Engineer: The target is a PknH-like extracellular domain-containing protein from an unclassified Aeromicrobium.

Target sequence: MAMTAYVRRPVRPLLACLALVLMAGCGHTDTPLKFTTIADAKAFSGTRSDVKSGFDAAAASATDAVEGGGIRNGDRVRDVTCGEAYGKEFRELEIGGSFVTSGVELEDVVSRVRQAWDEQGWSVELTDPDRIMVTTETSTGVRVTGWATVQEAAGDPSLVAVSLKVGTGCLKLPKSVADNL

Starting minibinder: MSKAEKVEKALEKAREKLEGYKKGFDPEDEEMVEDIYADYVAFLKELGFSDEEIKKKVEEFRREFKGSKNLLDDLYEKLQADVATIIYKLER

Folding the sequences together gives this model.
């Protein structure tokens, strides 16, 4: 068949490719993993607590701004892997949830949530017409980024759903902390 | 269990399944992307959507998020909003 008959022989670009890729190229992947170092279990616990408190504040502000229903599925902070190359010592903390509102147009929901978060003193920007990003910092000095995505509820144009997520980016944990996850 | 509890559990199962794709996710890997879309169909069935609703939702998602490097998060956000909507209507 044609597939077995078609054998590409790359000339010596393999070595050149490795040289270029090795120097820059670990680079297509390749910025090394950026992370924030966490000093000990207390700092990790404090960061987790601040992530939860920040999410709760963001959710409360957002739901109040649009008289939304209560946030759903935002009950706990989860630790997730930073990537397969970096083992269990590298974790991200994140939490997410959603709520629904009615009687407010999508563009007004975006506008009100953005304003409510700006009034909290957070650094707020609109990254898409229906996506709001906020950045802040924990008491432990960890940068935290949040996102709200505003969308019409499928099958019901009278409802608007808001999905909220807050995360730390990658953290490097002490081995003793990581071993207990 | 209540319908609200069922859909919340379905969302948690979906989150866990989508986490499995994050290692090595590549929006150019057509086979992986199609597997993710097939899982989206299965997630929506578990939430109780009809075949007609699922077809529409998946077609809209494919169009809106084609090529997205954040496809897994985009998909999860859609499911999360669907669950919140289902629960809101049950409690309304």
């Amino acid at each position: 068949m044609a597939m077995t008959a078609y054998v590409r022989r790359p000339v010596r670009p393999l070595l050149a490719c490795l040289a270029l890729v090795l120097m820059a190229g670990c680079g297509h992947t390749d910025t090394p993993l950026k992370f924030t170092t966490i000093a000990d279990a207390k700092a990790f616990s404090g960061t987790r607590s601040d992530v939860k408190s920040g999410f709760d504040a963001a959710a409360a502000s957002a739901t109040d701004a649009v008289e939304g229903g209560g946030i759903r599925n935002g009950d706990r902070v989860r630790d997730v892997t930073c990537g397969e190359a970096y083992g269990k010592e590298f974790r991200e903390l994140e939490i997410g949830g959603s709520f629904v509102t009615s009687g407010v147009e999508l563009e007004d929901v975006v506008s009100r949530v953005r304003q409510a978060w700006d009034e909290q003193g957070w650094s707020v920007e609109l990254t898409d017409p229906d996506r709001i990003m906020v950045t802040t910092e924990t008491s432990t000095g960890v940068r935290v980024t949040g996102w709200a995505t505003v969308q019409e509820a499928a099958g019901d144009p009278s409802l608007v759903a808001v999905s909220l997520k807050v995360g730390t980016g990658c953290l490097k944990l002490p081995k003793s902390v990581a071993d207990n996850l | 269990m209540s319908k609200a509890e069922k859909v919340e559990k379905a969302l948690e199962k979906a989150r866990e399944k989508l986490e499995g794709y994050k290692k090595g996710f590549d929006p150019e890997d057509e086979e992986m992307v199609e597997d993710i879309y097939a899982d989206y169909v299965a997630f929506l069935k578990e939430l109780g959507f009809s075949d007609e609703e699922i077809k529409k939702k998946v077609e809209e998602f494919r169009r809106e998020f084609k090529g997205s490097k954040n496809l897994l998060d985009d998909l999860y956000e859609k499911l999360q909003a669907d669950v919140a909507t289902i629960i809101y209507k049950l409690e309304r």

Analyst: Every structure and outcome here is computed, and none is measured.

Engineer: The first candidate makes the binder replacements Gly24Asn, Gln80Phe and Asp82Ile. Gln80 lies against target Gly97 and hydrogen-bonds to Ser98, while Gly24 and Asp82 only graze target Glu84 and Ala154, respectively. What happens?

Analyst: It scores far below the starting design, which remains the reference. No reliable binding arrangement emerges. Phenylalanine cannot keep glutamine's side-chain hydrogen bond, but any of the replacements could be responsible.

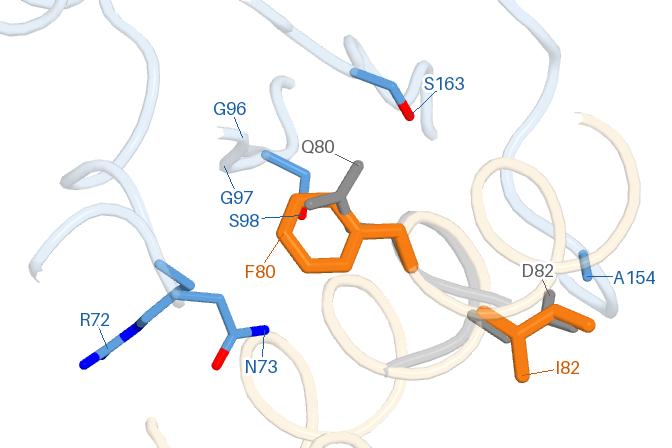
Gln80Phe and Asp82Ile near target Asn73, Gly97, Ser98 and Ala154, with old side chains gray, new ones orange and target residues blue. Here and below, any dashes link polar atoms that lie close in one sampled model; some don't hold up in repeat predictions, and the text doesn't count them.

Engineer: What about Leu11Pro, Glu77Phe and Ala84His? Leu11 rests on target Asn73 and Ala84 on Ser98. Glu77 forms a salt bridge with target Arg131, a hydrogen bond to Thr149 and a backbone hydrogen bond with Ser163.

Analyst: The predicted effect is strongly negative, leaving the binder's placement uncertain. Proline can disrupt a helix, phenylalanine removes a charge partner and histidine adds bulk. Their effects cannot be separated here.

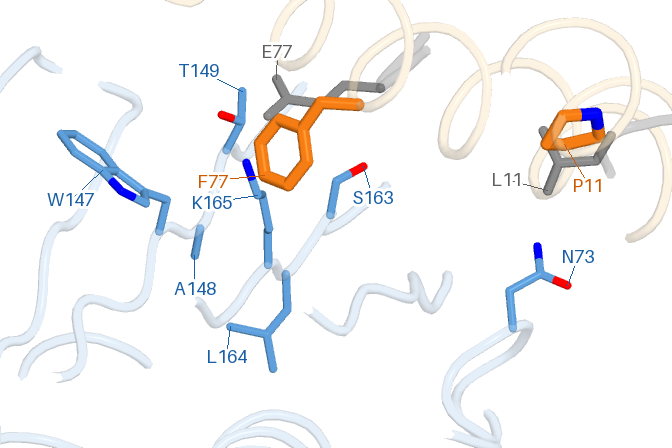
Glu77Phe and Leu11Pro with target Asn73, Thr149, Ser163 and Lys165.

Engineer: And Ile87Met alone? Ile87, on the binder's fourth helix, leans against target Arg72.

Analyst: Predicted binding is weaker. Methionine still meets Arg72, but binder Glu12 loses its salt bridge to target Arg76, and Gln80 its hydrogen bond to Ser98. The more rigid, branched isoleucine may seat the helix better.

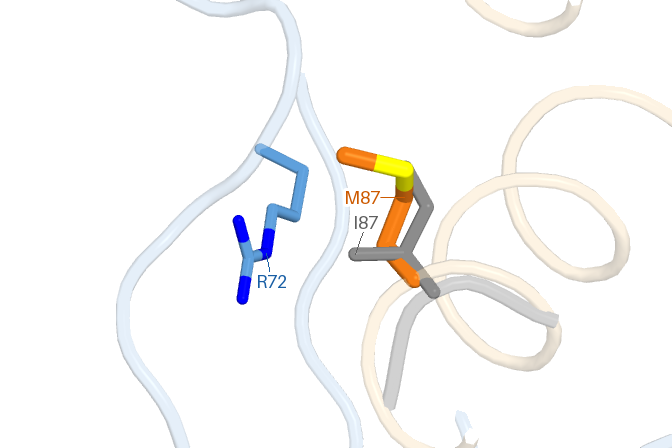
Ile87Met beside target Arg72.

Engineer: Next are Lys23Met, Lys57Leu and Ala84Phe. Loop residue Lys23 contacts target Glu84, Lys57 brushes Ala154, and Ala84 sits on Ser98.

Analyst: The modelled interface deteriorates sharply, with no dependable docking. Crowding at binder position 84 is plausible, although losing the lysines could also matter.

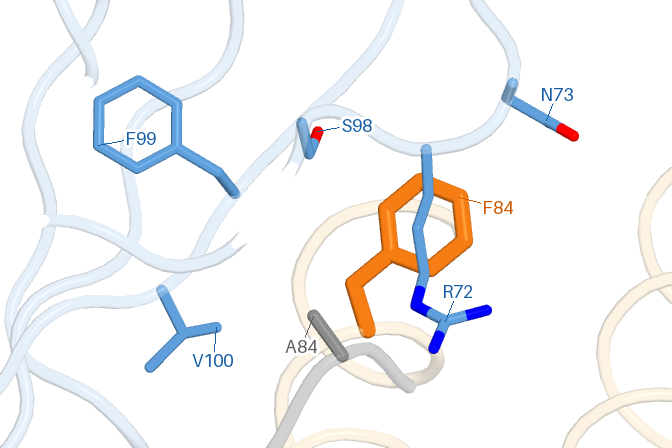
Ala84Phe near target Arg72, Ser98 and Val100.

Engineer: How do Leu11His and Glu19Ser fare in the first helix? Leu11 touches target Asn73, and Glu19 lies on Val80, close to the like-charged Glu94.

Analyst: They score below the reference. His11 keeps the Asn73 contact and adds a hydrogen bond, but Ser19 has no lasting partner, and binder Arg15 leaves target Arg78. Lost packing may outweigh the new bond.

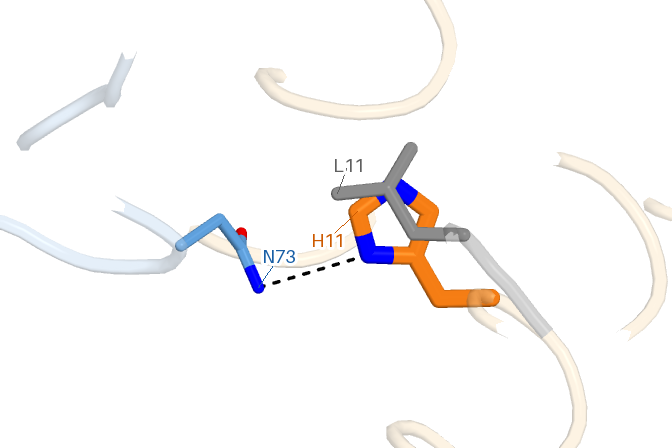
Leu11His beside target Asn73.

Engineer: Glu8, in that same helix, forms a salt bridge with target Arg72. What does Glu8Trp do?

Analyst: Predicted binding is much weaker. Tryptophan settles against target Gly74 and the binder shifts, separating its Leu11 from Asn73 and breaking the hydrogen bonds from Lys78 to Gln151 and Gln80 to Ser98. Trading a charge pair for a large ring probably dislodges it.

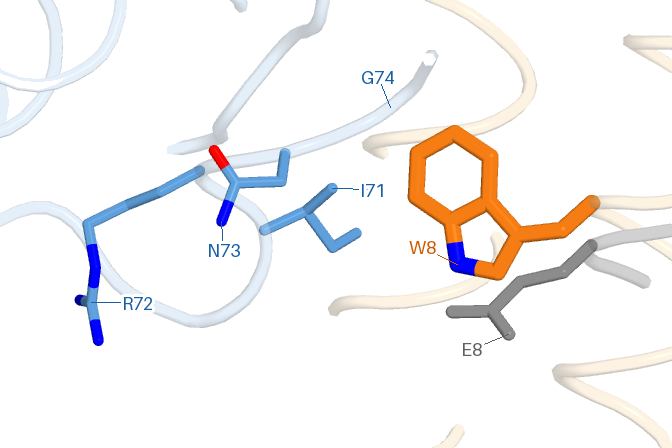
Glu8Trp near target Arg72, Asn73 and Gly74.

Engineer: Suppose Ala84Leu is the only replacement, where alanine meets target Ser98.

Analyst: The predicted effect is severely negative, and no trustworthy complex forms. This isolates binder position 84. Its helix probably lies too close to the target strand to admit a larger side chain, which also fits the histidine and phenylalanine candidates.

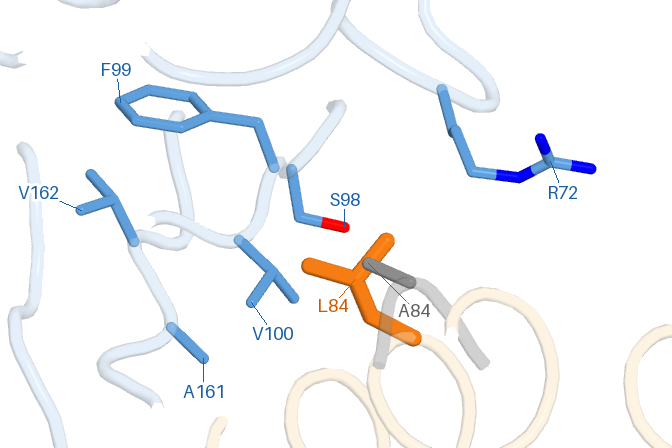
Ala84Leu among target Ser98, Phe99, Val100 and Ala161.

Engineer: Then consider Lys78Phe, Ala84Glu and Arg92Lys. Lys78 hydrogen-bonds to target Gln151, Ala84 contacts Ser98, and terminal Arg92 skims Asp156 and Leu159.

Analyst: That scores far below the reference, again without a credible placement. Glutamate fits the suspected size problem at position 84, though phenylalanine also forfeits lysine's hydrogen-bonding group.

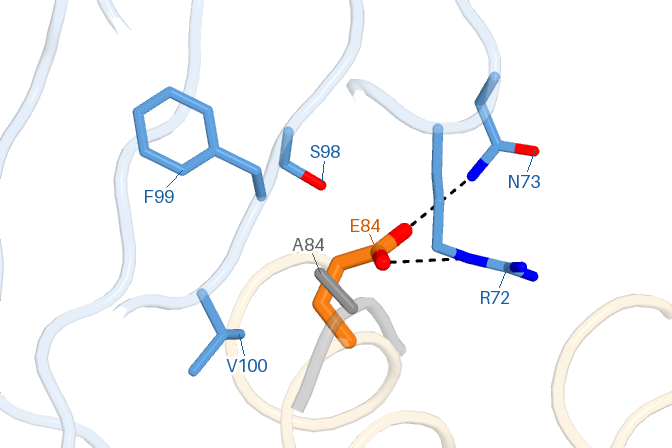
Ala84Glu near target Arg72, Asn73 and Ser98.

Engineer: What about Val83Ile with Glu91Leu? Val83 has only a faint contact with target Asn73, while Glu91 pairs with Arg72.

Analyst: The modelled interface deteriorates badly, and the docking becomes uncertain. Leucine cannot form that salt bridge, so Arg72 may need its acidic partner. The extra bulk of Ile83 could contribute too.

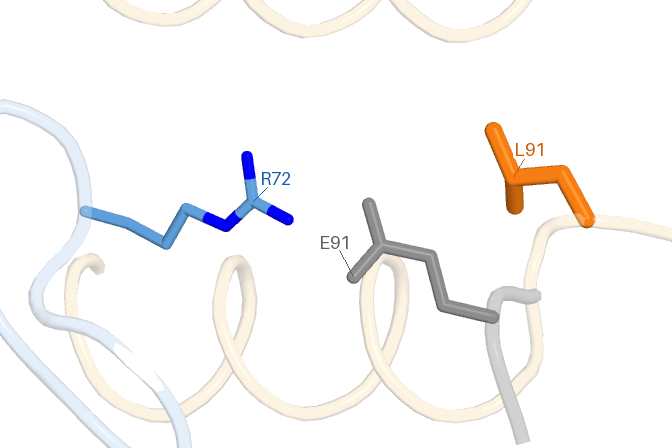
Glu91Leu beside target Arg72, with the candidate laid onto the earlier design's pose.

Engineer: Glu77Arg reverses the charge of the binder residue that engages target Arg131, Thr149 and Ser163. How does it compare?

Analyst: Predicted binding is weaker. Arg77 rests on Ser163 and retains the backbone hydrogen bond, but loses the Thr149 bond and puts positive charge beside Arg131. Repulsion in place of a salt bridge is the likely cost. Binder Glu12 also loses target Arg76.

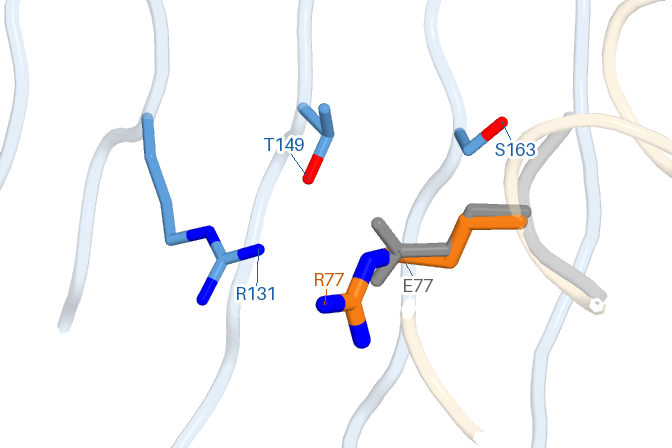
Glu77Arg with target Arg131, Thr149 and Ser163.

Engineer: Now take Ala38Glu, Glu64Arg and Gln80Ser. Neither Ala38 nor Glu64 has a consistent target contact. Gln80 touches target Gly97 and bonds to Ser98.

Analyst: The predicted effect is positive, and this becomes the reference. Arg64, on the third helix, forms a salt bridge with target Asp130. Ser80 hydrogen-bonds to both Asn73 and Ser98, while Glu38 has no steady partner. Complementary charge and a compact polar side chain could both help, but neither is isolated.

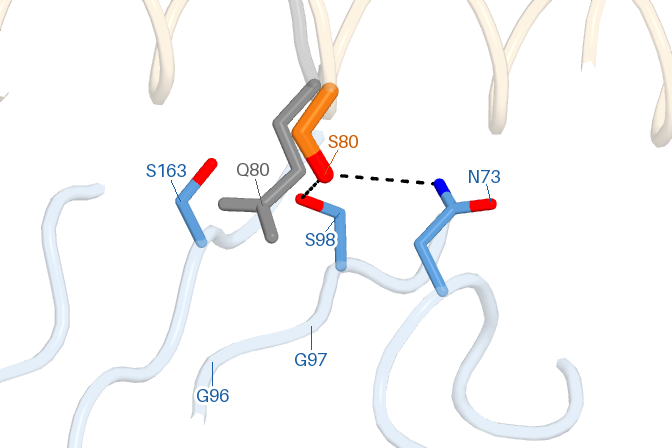
Gln80Ser among target Asn73, Gly97 and Ser98.

Engineer: From there, what does Lys3Glu do? Lys3, early in the first helix, makes no regular contact with the target.

Analyst: It scores about level with the reference and is not kept. Glu3 finds no partner either, which probably explains the indifference to charge. Elsewhere, binder Phe49 meets target Ala154 without evident benefit.

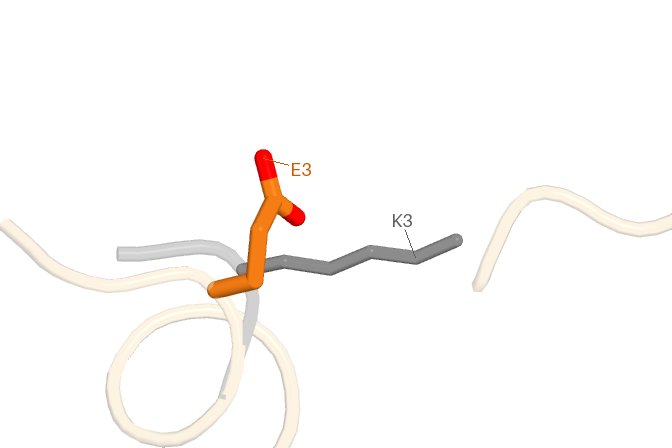
Lys3Glu, with no target residue close enough to be drawn.

Engineer: And Lys78His with Ala81Gly? Lys78 lies against target Gln151 and hydrogen-bonds to it. Ala81 lightly touches Ser98, Gln151, Ala161 and Ser163.

Analyst: The modelled interface improves, so both carry into the new reference. His78 stays against Gln151 with a backbone hydrogen bond, Gly81 gains a backbone bond with Ser163, and binder Asp82 now bonds to Gln151. Glycine usually destabilizes helices, but here it may allow a closer approach to the target's strands. The credit belongs to the pair.

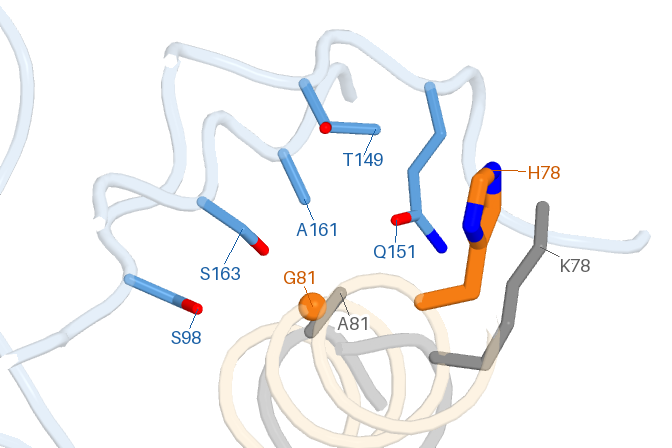
Ala81Gly and Lys78His near target Ser98, Gln151, Ala161 and Ser163.

Engineer: Asp74, on the fourth helix, has a salt bridge with target Arg131. What happens with Asp74Leu?

Analyst: Predicted binding is stronger, making this the reference. Leucine nestles against target Asp128 and Arg131. Binder Ser68 and Asn70 gain hydrogen bonds to Asp128, and Phe65 meets Pro129, although Lys22 loses its salt bridge to Glu94. Removing a negative charge near Asp128 may let the neighbouring binder loop settle.

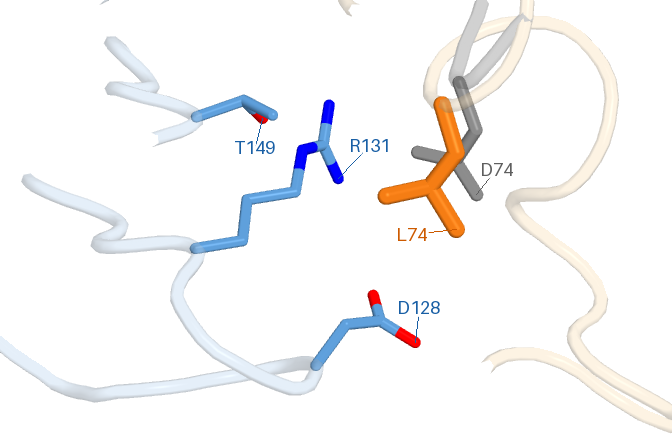
Asp74Leu with target Asp128, Arg131 and Thr149.

Engineer: In that loop, Ser68 now hydrogen-bonds to target Asp128. What about Ser68Tyr?

Analyst: The predicted effect is roughly neutral, so serine stays. Tyrosine preserves the bond, and binder Glu77 gains a salt bridge with target Lys165. However, Asn70 and Leu74 lose Asp128, and Phe65 loses Pro129. The gains and losses may cancel.

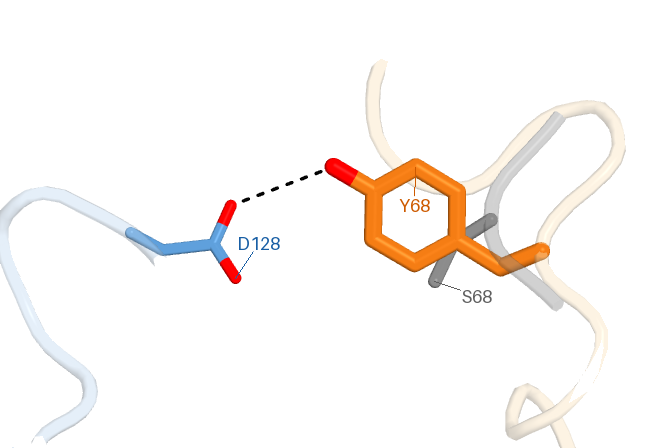
Ser68Tyr beside target Asp128.

Engineer: And Leu74Gln, where leucine rests on target Asp128 and Arg131?

Analyst: Predicted binding is essentially unchanged, and leucine is retained. Glutamine lies against Arg131 and hydrogen-bonds to Thr149, while binder Lys23, Phe65 and Ser68 lose contacts. Since a polar residue does about as well, the earlier gain probably owes more to removing aspartate than to hydrophobicity.

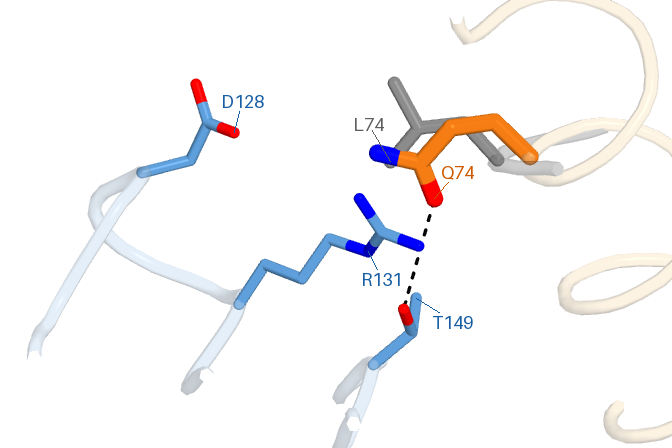
Leu74Gln near target Asp128, Arg131 and Thr149.

Engineer: Which design is best overall?

Analyst: The one carrying Ala38Glu, Glu64Arg, Asp74Leu, Lys78His, Gln80Ser and Ala81Gly. It scores far above the start, with a confidently predicted interface.

Final sequence: MSKAEKVEKALEKAREKLEGYKKGFDPEDEEMVEDIYEDYVAFLKELGFSDEEIKKKVEEFRRRFKGSKNLLDLLYEHLSGDVATIIYKLER

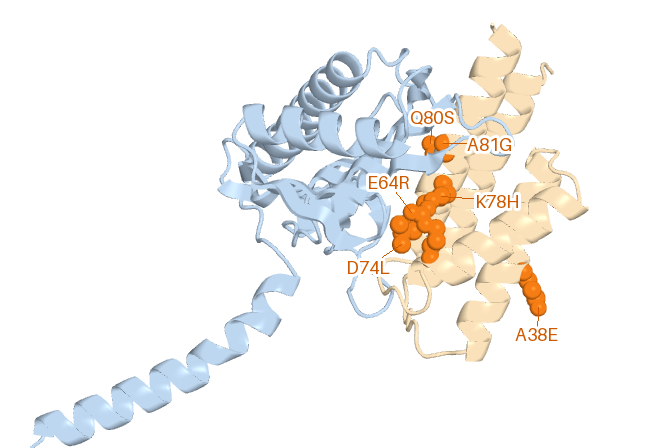
The final complex, with the target pale blue, the binder pale orange and side chains that differ from the start as orange spheres.

Engineer: What does this target want from a binder?

Analyst: The predictions favor a helix lying close against its strands, with small side chains facing Ser98 and Ser163. That means alanine at binder position 84 and, as parts of combined replacements, serine at 80 and glycine at 81, with His78 against target Gln151. Farther along, binder Ile87 lies on target Arg72, and Tyr88 covers Val100 and Leu159.

Around that core, the models favor matched charges, with binder Glu77 facing target Arg131, Asp73 facing Lys165, Glu12 facing Arg78, and Arg64 facing Asp130. Acidic residues at binder positions 8 and 91 appear worth keeping near Arg72. Position 74 does better uncharged, as leucine or glutamine, alongside a loop that can hydrogen-bond to target Asp128.

The predictions argue against bulk at binder position 84, positive charge at 77, tryptophan at 8 and methionine at 87.